# Designing a minibinder against a Streptomyces SGNH esterase domain

The binder covers a surface where exposed hydrophobic side chains lie between helices and loops, with charged residues around the rim. The target is an SGNH hydrolase-type esterase domain-containing protein from Streptomyces, and the sequence may represent just one domain of it.

Target sequence: MFLFQGVNDIKAEPGATADQLIAGYRRLADRVHAAGKCVAVATIAPYKGWPEWDPAGEAVRREVNTFLRTSGEFDAVTDFDRVLRSPDDPERILPAFDGGDHLHPNDKGMQAMADAVDLESLDCGSP

Starting binder sequence: MSRMDRAFAEFLRRERELVKEIGGTSFAKLDAILDALLEIEKQLNPAERRELEHRAVMYMIKQ

Backbone model:
Amino acid sequence: MFLFQGVNDIKAEPGATADQLIAGYRRLADRVHAAGKCVAVATIAPYKGWPEWDPAGEAVRREVNTFLRTSGEFDAVTDFDRVLRSPDDPERILPAFDGGDHLHPNDKGMQAMADAVDLESLDCGSP
Amino acid sequence: MSRMDRAFAEFLRRERELVKEIGGTSFAKLDAILDALLEIEKQLNPAERRELEHRAVMYMIKQ
């Protein structure tokens, strides 16, 4: 199963803490594994410029992305943060991928995300 | 319409209903998506389950 989270829980009022999001990912990964499936996870893309963005939400996003990249609890990690971010301004989506609101990718951005997914990672190495 | 095509159509129907009922955390939605996949997959062989899950991922990314 592929775990793809947007920023909605981070930008909500009240916004989720990093510990709350990490606990949610762990619980879902445990459910997926208990069902005999592989779990792949996507990192959370940047969203600076969205009206509800603030430094606290950015800190949560970075902490969660560090956990997703490094915890070893997932069978695969798809790095949407790296795919979509501006190299010169990594808190922002790359303008070429931006749908116009700094949060929703355009068609090029969505295609870049789709191209980054390794579908075979969902198969647990089974043919 | 193949068994796999009917299974994916049922997944889409359930996913659209979950989108309409968005409330609480994104994890509640992901829990419900897992529940839907497990229920639909009861009728599928391993190759069909792989194909359903592949189609589901590509659909959800391109929303």
């Amino acid at each position: 199963m592929f775990l793809f989270q947007g920023v909605n829980d981070i930008k909500a009022e009240p916004g989720a803490t990093a510990d709350q999001l990490i606990a949610g990912y762990r619980r879902l990964a445990d459910r997926v594994h208990a069902a005999g499936k592989c779990v792949a996870v996507a990192t959370i893309a940047p969203y600076k410029g969205w009206p509800e963005w603030d430094p606290a939400g950015e800190a949560v996003r970075r902490e969660v992305n560090t956990f997703l990249r490094t915890s070893g609890e997932f069978d695969a990690v798809t790095d949407f943060d790296r795919v979509l971010r501006s190299p010169d301004d990594p808190e922002r989506i790359l303008p070429a991928f931006d749908g116009g609101d700094h949060l929703h990718p355009n068609d090029k951005g969505m295609q870049a995300m789709a191209d980054a997914v390794d579908l075979e990672s969902l198969d647990c190495g089974s043919p | 319409m193949s068994r796999m095509d009917r299974a994916f159509a049922e997944f889409l129907r359930r996913e659209r209903e979950l989108v309409k009922e968005i409330g609480g955390t994104s994890f509640a939605k992901l829990d419900a998506i897992l529940d839907a996949l497990l229920e639909i997959e009861k009728q599928l062989n391993p190759a069909e389950r792989r194909e359903l899950e592949h189609r589901a991922v590509m659909y959800m990314i391109k929303q």

The binder has 63 residues in three helices. Initially, its helix 2 lies across target M1, L28 and R31, while its helix 3 runs past target F2, F80, A114 and L119. Every structure and binding effect here is computed, not measured.

Each variant is made from the running best and compared with it. Mutations always refer to the binder.

## 1. D31->T/D35->I

What happens when two aspartates on helix 2 lose their charge?

The variant ranks about the same, so the starting design stays. Binder D31 forms salt bridges with target R27 and R31, and binder D35 with target R31; their replacements only graze target L28 and R31, respectively. Exposed salt bridges compete with water and may be worth little here, or new packing of binder L30 against target L3 and F4 may compensate.

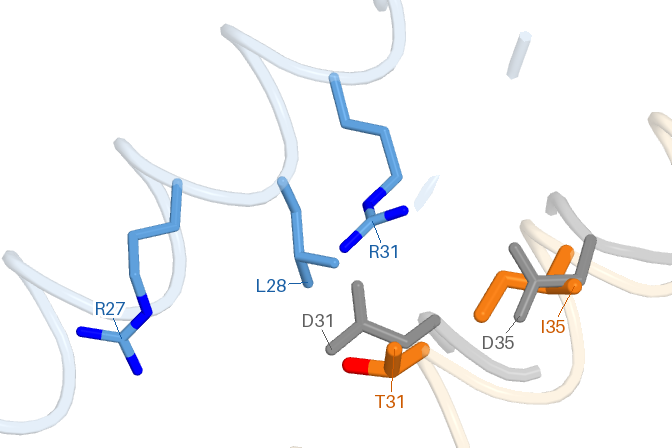
D31->T/D35->I near target R27, L28 and R31, with old side chains gray, new ones orange and target residues blue. Dashes in these pictures mark polar contacts in a single prediction; some don't hold up in repeat predictions, and the text doesn't count them.

## 2. E53->S/I61->A

How does the design fare with two smaller side chains on helix 3?

It ranks worse and is set aside. Binder S53 touches target F2 but lacks the glutamate's salt bridge to target K37. Binder I61 fills a hydrophobic patch of target F2, F80, M113, A114 and V117, whereas alanine reaches only M110 and M113. The binder also shifts, and either mutation could be responsible.

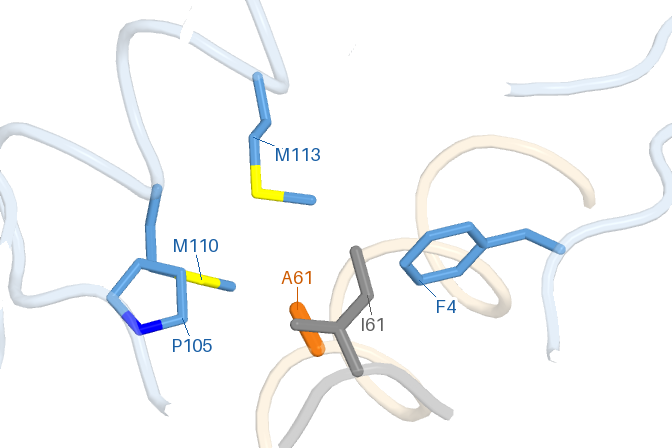
I61->A near target F4, P105, M110 and M113, with the old binder laid onto the new pose.

## 3. L34->Q/I61->L

What follows from a glutamine on helix 2 and a leucine on helix 3?

Predicted affinity decreases, leaving the running best unchanged. Binder L34 packs against target M1, R31 and V32, and the polar glutamine retains only M1. Binder L61 keeps target F80 and M113 and adds F4, but loses F2, A114 and V117. Poorer hydrophobic fit at either site is a plausible cause.

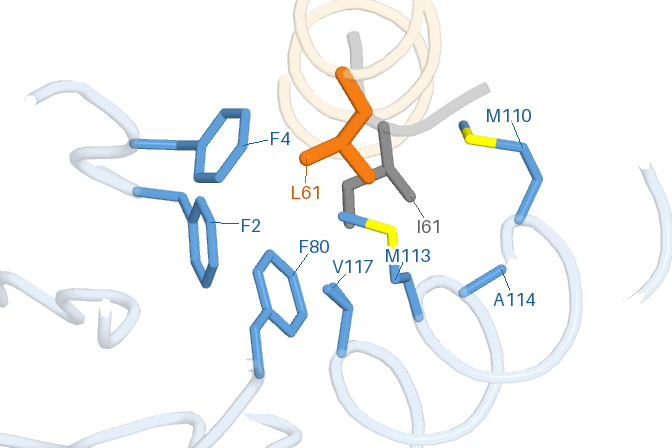
L61 replacing I61 beside target F2, F4, F80, M113, A114 and V117.

## 4. F27->Y/E41->N

What do an added hydroxyl and a neutralized glutamate do on helix 2?

The variant ranks far worse and is dropped. Its placement on the target is too uncertain to read contacts from. In the running best, binder F27 nestles against target Q5, L21, G24 and Y25, where a hydroxyl might be hard to accommodate. Binder E41 forms a salt bridge with target K37, which neutral asparagine cannot do.

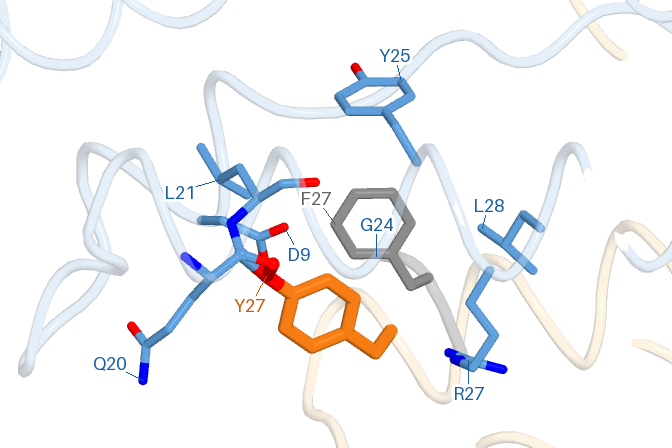
F27->Y near target L21, G24, Y25 and L28.

## 5. D35->A/E53->M

What is the effect of making one acidic residue nonpolar on each of helices 2 and 3?

The pair is predicted to be strongly deleterious and is discarded. No reliable bound arrangement emerges. The mutations remove the charges that pair with target R31 and K37, respectively. Variant 1 tolerates losing binder D35, which casts some suspicion on position 53 without isolating it.

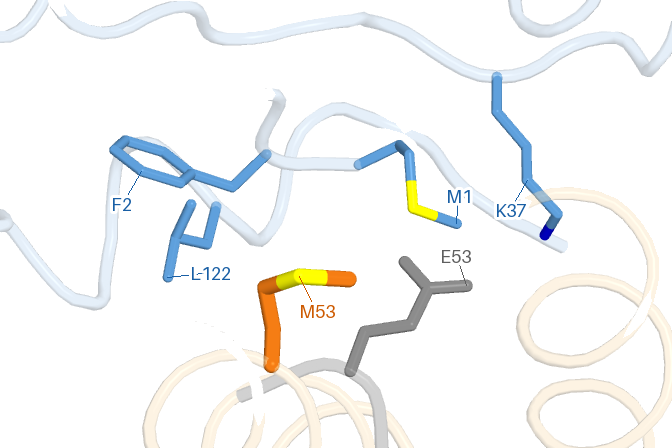
E53->M near target M1, F2, K37 and L122.

## 6. I33->W/E41->P

How does helix 2 respond to a tryptophan and a proline?

The design ranks much lower and is not kept. The model cannot place it with confidence. Binder I33 rests against target M1, and tryptophan demands much more room. Proline at binder position 41 cannot pair with target K37 and lacks the backbone NH that helices use for hydrogen bonding, so it may also distort the fold.

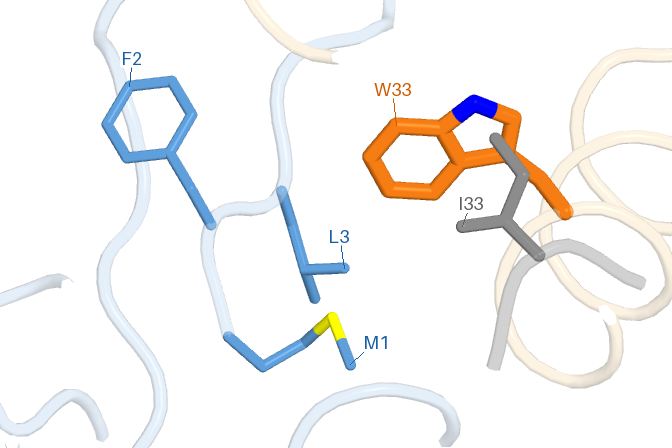
I33->W near target M1, F2 and L3.

## 7. K62->S

What changes when the lysine at the end of helix 3 becomes serine?

The mutation is predicted to be neutral, and the starting design remains. Binder K62 only brushes target M110, Q111 and A114, and serine brushes just M110. The lysine apparently contributes little in this arrangement.

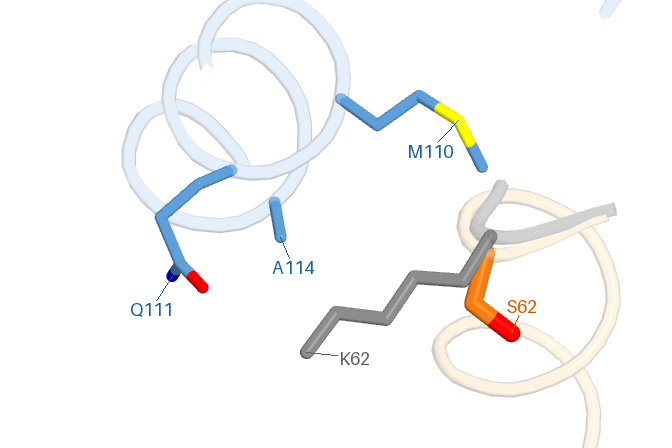
K62->S beside target M110, Q111 and A114.

## 8. E41->D/R50->A

What comes of shortening a glutamate on helix 2 and trimming an arginine on helix 3?

The variant ranks far lower and is rejected. Its position on the target is unresolved. Aspartate keeps the charge of binder E41 but has less reach toward target K37. Alanine cannot reproduce binder R50's salt bridge to target D123 or its hydrogen bond to the backbone of target P127. All three replacements of E41 accompany large drops, though each has a partner mutation.

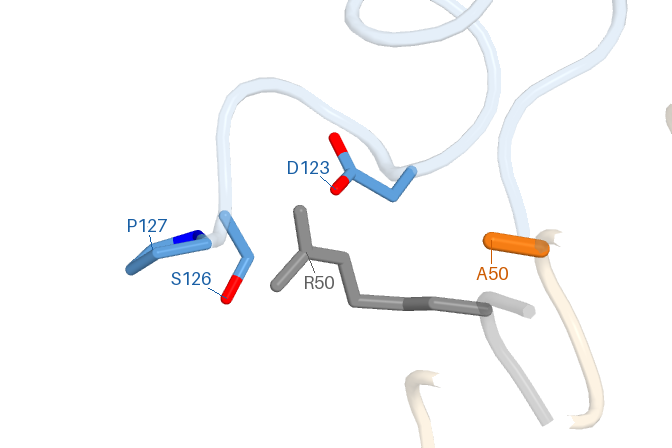
R50->A near target D123, S126 and P127.

## 9. T25->V/S26->F

What if the loop before helix 2 becomes more hydrophobic?

The modelled interaction gets weaker, so neither mutation is retained. Binder S26 hydrogen-bonds to target Q5 and, through a backbone interaction, to D9. Phenylalanine merely packs against these polar residues, probably a poor exchange. Binder position 25 stays peripheral, glancing off target E13 instead of D9.

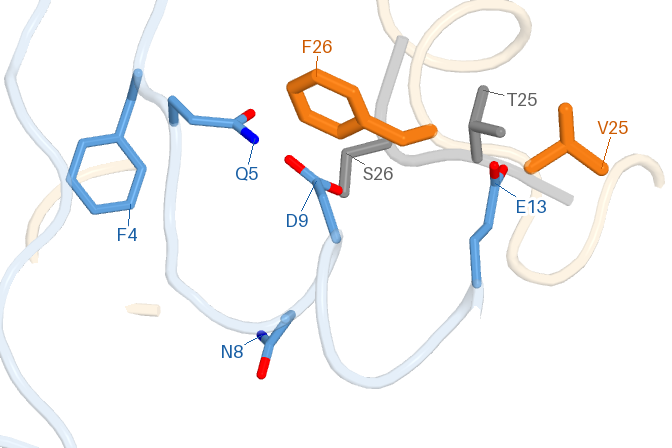
T25->V/S26->F near target F4, Q5, N8, D9 and E13.

## 10. D35->N/L38->I

How do two conservative mutations on helix 2 perform?

Together they rank worse and are left behind. Binder N35 holds target R31 by a hydrogen bond instead of a salt bridge, and binder I38 packs against target A35 as leucine does. Since variant 1 gives up that salt bridge without a penalty, the contacts offer no clear explanation.

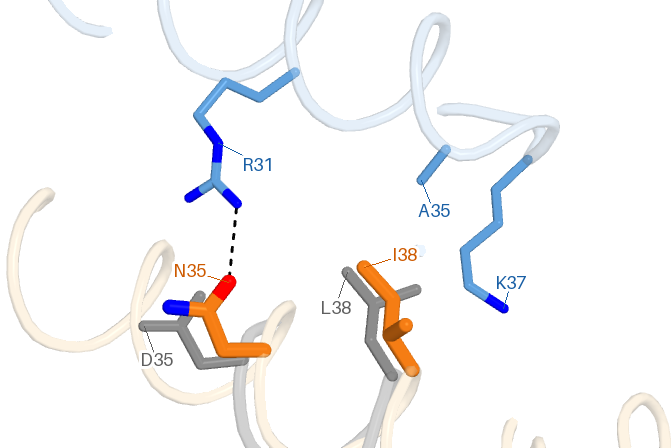
D35->N/L38->I beside target R31, A35 and K37.

## 11. L30->Q

What results from making a leucine early in helix 2 polar?

Predicted affinity increases, and this variant becomes the running best. Binder L30 packs against target M1, Q5 and L28, while glutamine only skims target R27.

The explanation seems to lie in a shift of the whole binder. Its F27 leaves target L21, G24 and Y25, its I22 takes over G24 and Y25, and its V19 meets target Q5. A residue that loses contacts can apparently let its neighbors find a more favorable fit.

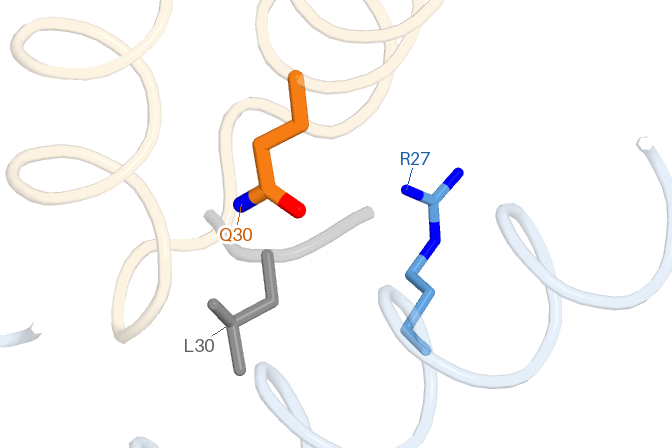
L30->Q near target R27, with the old binder laid onto the new pose.

## 12. L38->I/Q63->S

With Q30 in place, what do a leucine isomer and a shorter terminal residue do?

The ranking is essentially unchanged, so variant 11 stays. Binder I38 keeps the contact with target A35 but loses the one leucine now makes with target M1. Both glutamine and serine at binder position 63 scarcely reach target H104. Neither change appears to matter much in this arrangement.

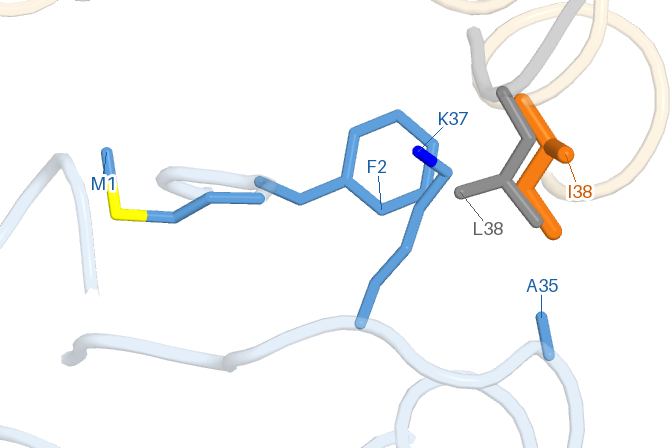
L38->I near target M1, F2, A35 and K37.

## 13. L37->H/I61->V

How does a histidine on helix 2 combine with a valine on helix 3?

The combination ranks lower and is not adopted. Binder L37 packs against target M1, but histidine finds no lasting partner. Binder V61, one carbon smaller than isoleucine, keeps target F80, M113 and A114 and loses M110. The binder also moves: its F27 returns to target L21 and G24, while its V19 and I22 lose their new contacts. This may undo the benefit of variant 11.

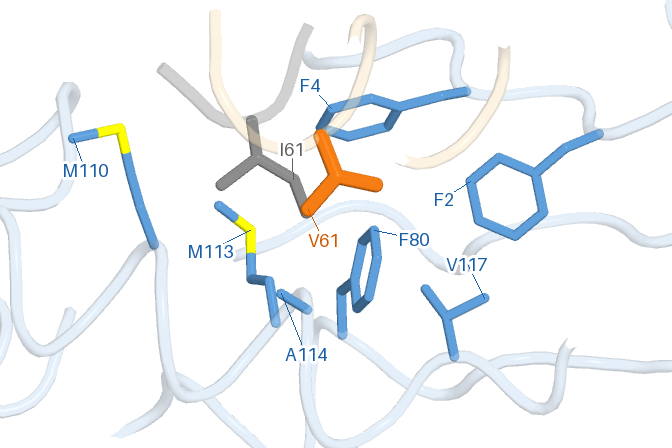
I61->V among target F2, F4, F80, M110, M113, A114 and V117.

## 14. G24->K/K62->Y

What happens with a lysine in the loop before helix 2 and a tyrosine at the end of helix 3?

The modelled interaction gets stronger, and both mutations enter the running best. Binder K62 by now packs against target M110; tyrosine covers both M110 and A114 and hydrogen-bonds to target Q111. A ring with a polar tip suits such a partly hydrophobic edge. Binder position 24 has no persistent contact before or after, so tyrosine is the likelier contributor, although an effect of lysine on the loop cannot be excluded.

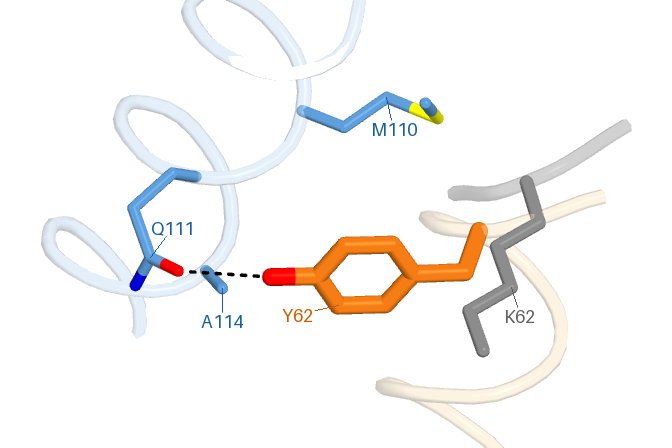
K62->Y beside target M110, Q111 and A114.

## 15. E15->W/I33->E

What is the effect of a tryptophan on helix 1 and a glutamate on helix 2?

The pair is predicted to be beneficial and joins the running best. Binder E15 hardly reaches target M1, F2 and L3. Tryptophan packs against target L3 and F4 and hydrogen-bonds to the F4 backbone, a good match for a large ring bearing an NH donor.

Binder position 33 makes no sustained contact as either residue, so glutamate may simply suit an exposed site. Elsewhere, binder L18 gains target L3, and binder Q30 hydrogen-bonds to the backbone of target G24. The two mutations' shares cannot be separated.

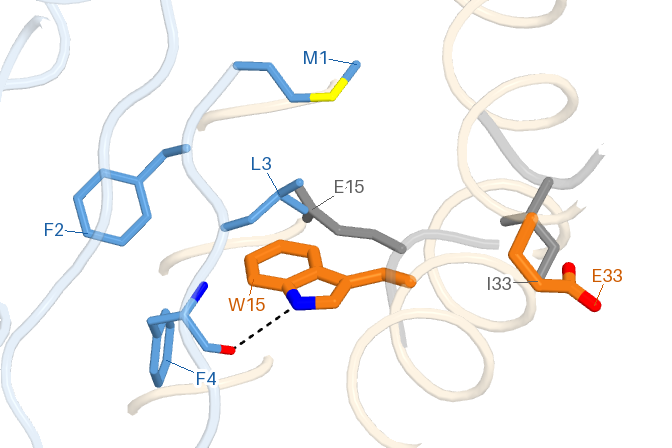
E15->W/I33->E near target M1, F2, L3 and F4.

## 16. I22->P/F27->A

What follows from a proline in the loop after helix 1 and an alanine early in helix 2?

Predicted affinity decreases sharply, and variant 15 stays. Binder I22 covers target Q5, G24 and Y25, whereas proline contacts Q5 and D9. Binder F27 lies against target A23 and R27, and alanine only grazes R27. Both mutations withdraw packing from the same target helix, which probably explains the drop.

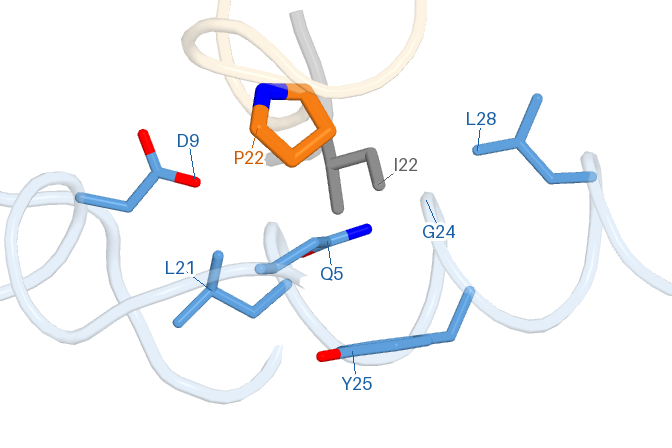
I22->P near target Q5, D9, L21, G24, Y25 and L28.

## 17. K20->G/Y62->V

How does the design respond to a glycine on helix 1 and a valine on helix 3?

It ranks far worse, so the running best stands. Binder V62 keeps target M110 but loses the tyrosine's packing on A114 and hydrogen bond to Q111. Binder K20 has only a marginal contact with target D9, yet glycine's flexibility may destabilize helix 1. Both effects could contribute.

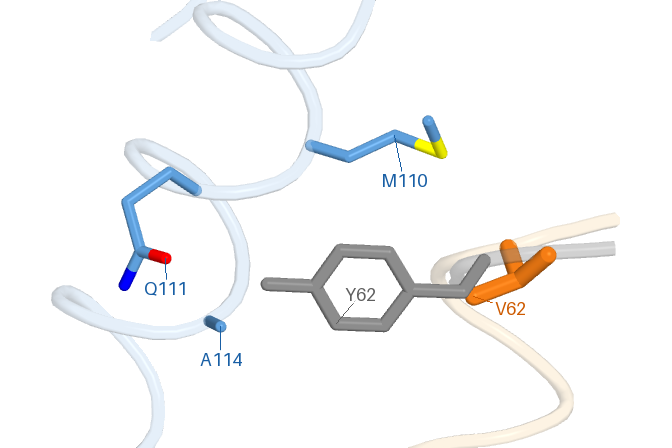
Y62->V beside target M110, Q111 and A114.

## 18. F27->Y

What does tyrosine at position 27 do on its own?

The mutation is predicted to be deleterious and is not carried forward. Binder Y27 keeps target R27 but loses A23. Binder Q30 also loses its hydrogen bond to target G24, and binder L18 moves from target L3 to L28. The extra hydroxyl seems to unsettle the surrounding fit, consistent with variant 4.

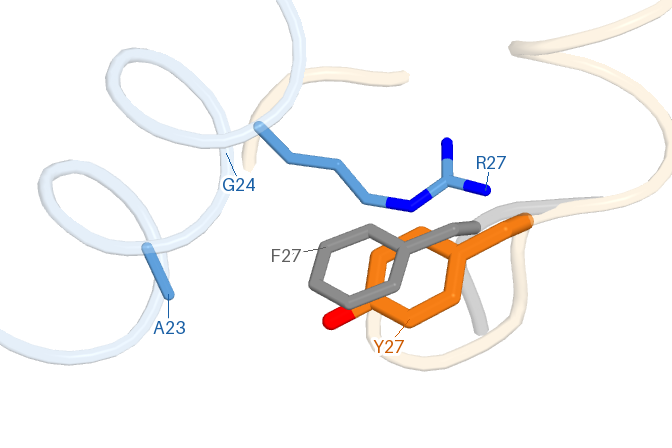
F27->Y beside target A23, G24 and R27.

## The overall best and what the target wants

Variant 15 is the overall best. It carries E15->W/G24->K/L30->Q/I33->E/K62->Y, ranks far better than the starting design, and has a confidently predicted interface.

Final binder sequence: MSRMDRAFAEFLRRWRELVKEIGKTSFAKQDAELDALLEIEKQLNPAERRELEHRAVMYMIYQ

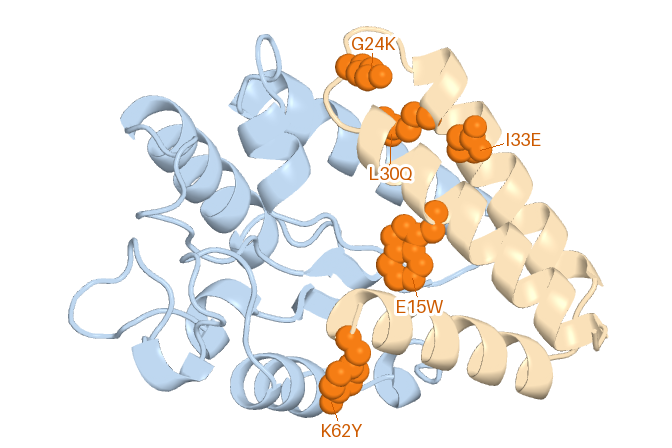
The final complex, with the target pale blue, the binder pale orange and side chains that differ from the start shown as orange spheres.

The predictions favor hydrophobic side chains that fit closely: binder I61 against target F80, M110, M113 and A114, binder L34 against target L28, R31 and V32, and binder I22 and F27 along the target helix spanning A23 to R27. They also favor aromatics that both pack and hydrogen-bond, with binder W15 at target L3 and F4 and binder Y62 at target M110, Q111 and A114. Binder position 30 does better with glutamine than leucine, the only gain traced to a single mutation.

Around the rim, the predictions favor keeping binder E41 opposite target K37 and binder R50 opposite target D123. Binder E53, which ends up hydrogen-bonded to the target F2 backbone, also looks worth keeping, whereas the salt bridges of binder D31 and D35 can be replaced in at least one combination.

The changes to avoid are tyrosine at binder position 27 and, on the less certain evidence of paired mutations, alanine, valine or leucine at 61, polar replacements at 34 or 37, valine at 62, and proline or glycine within the helices.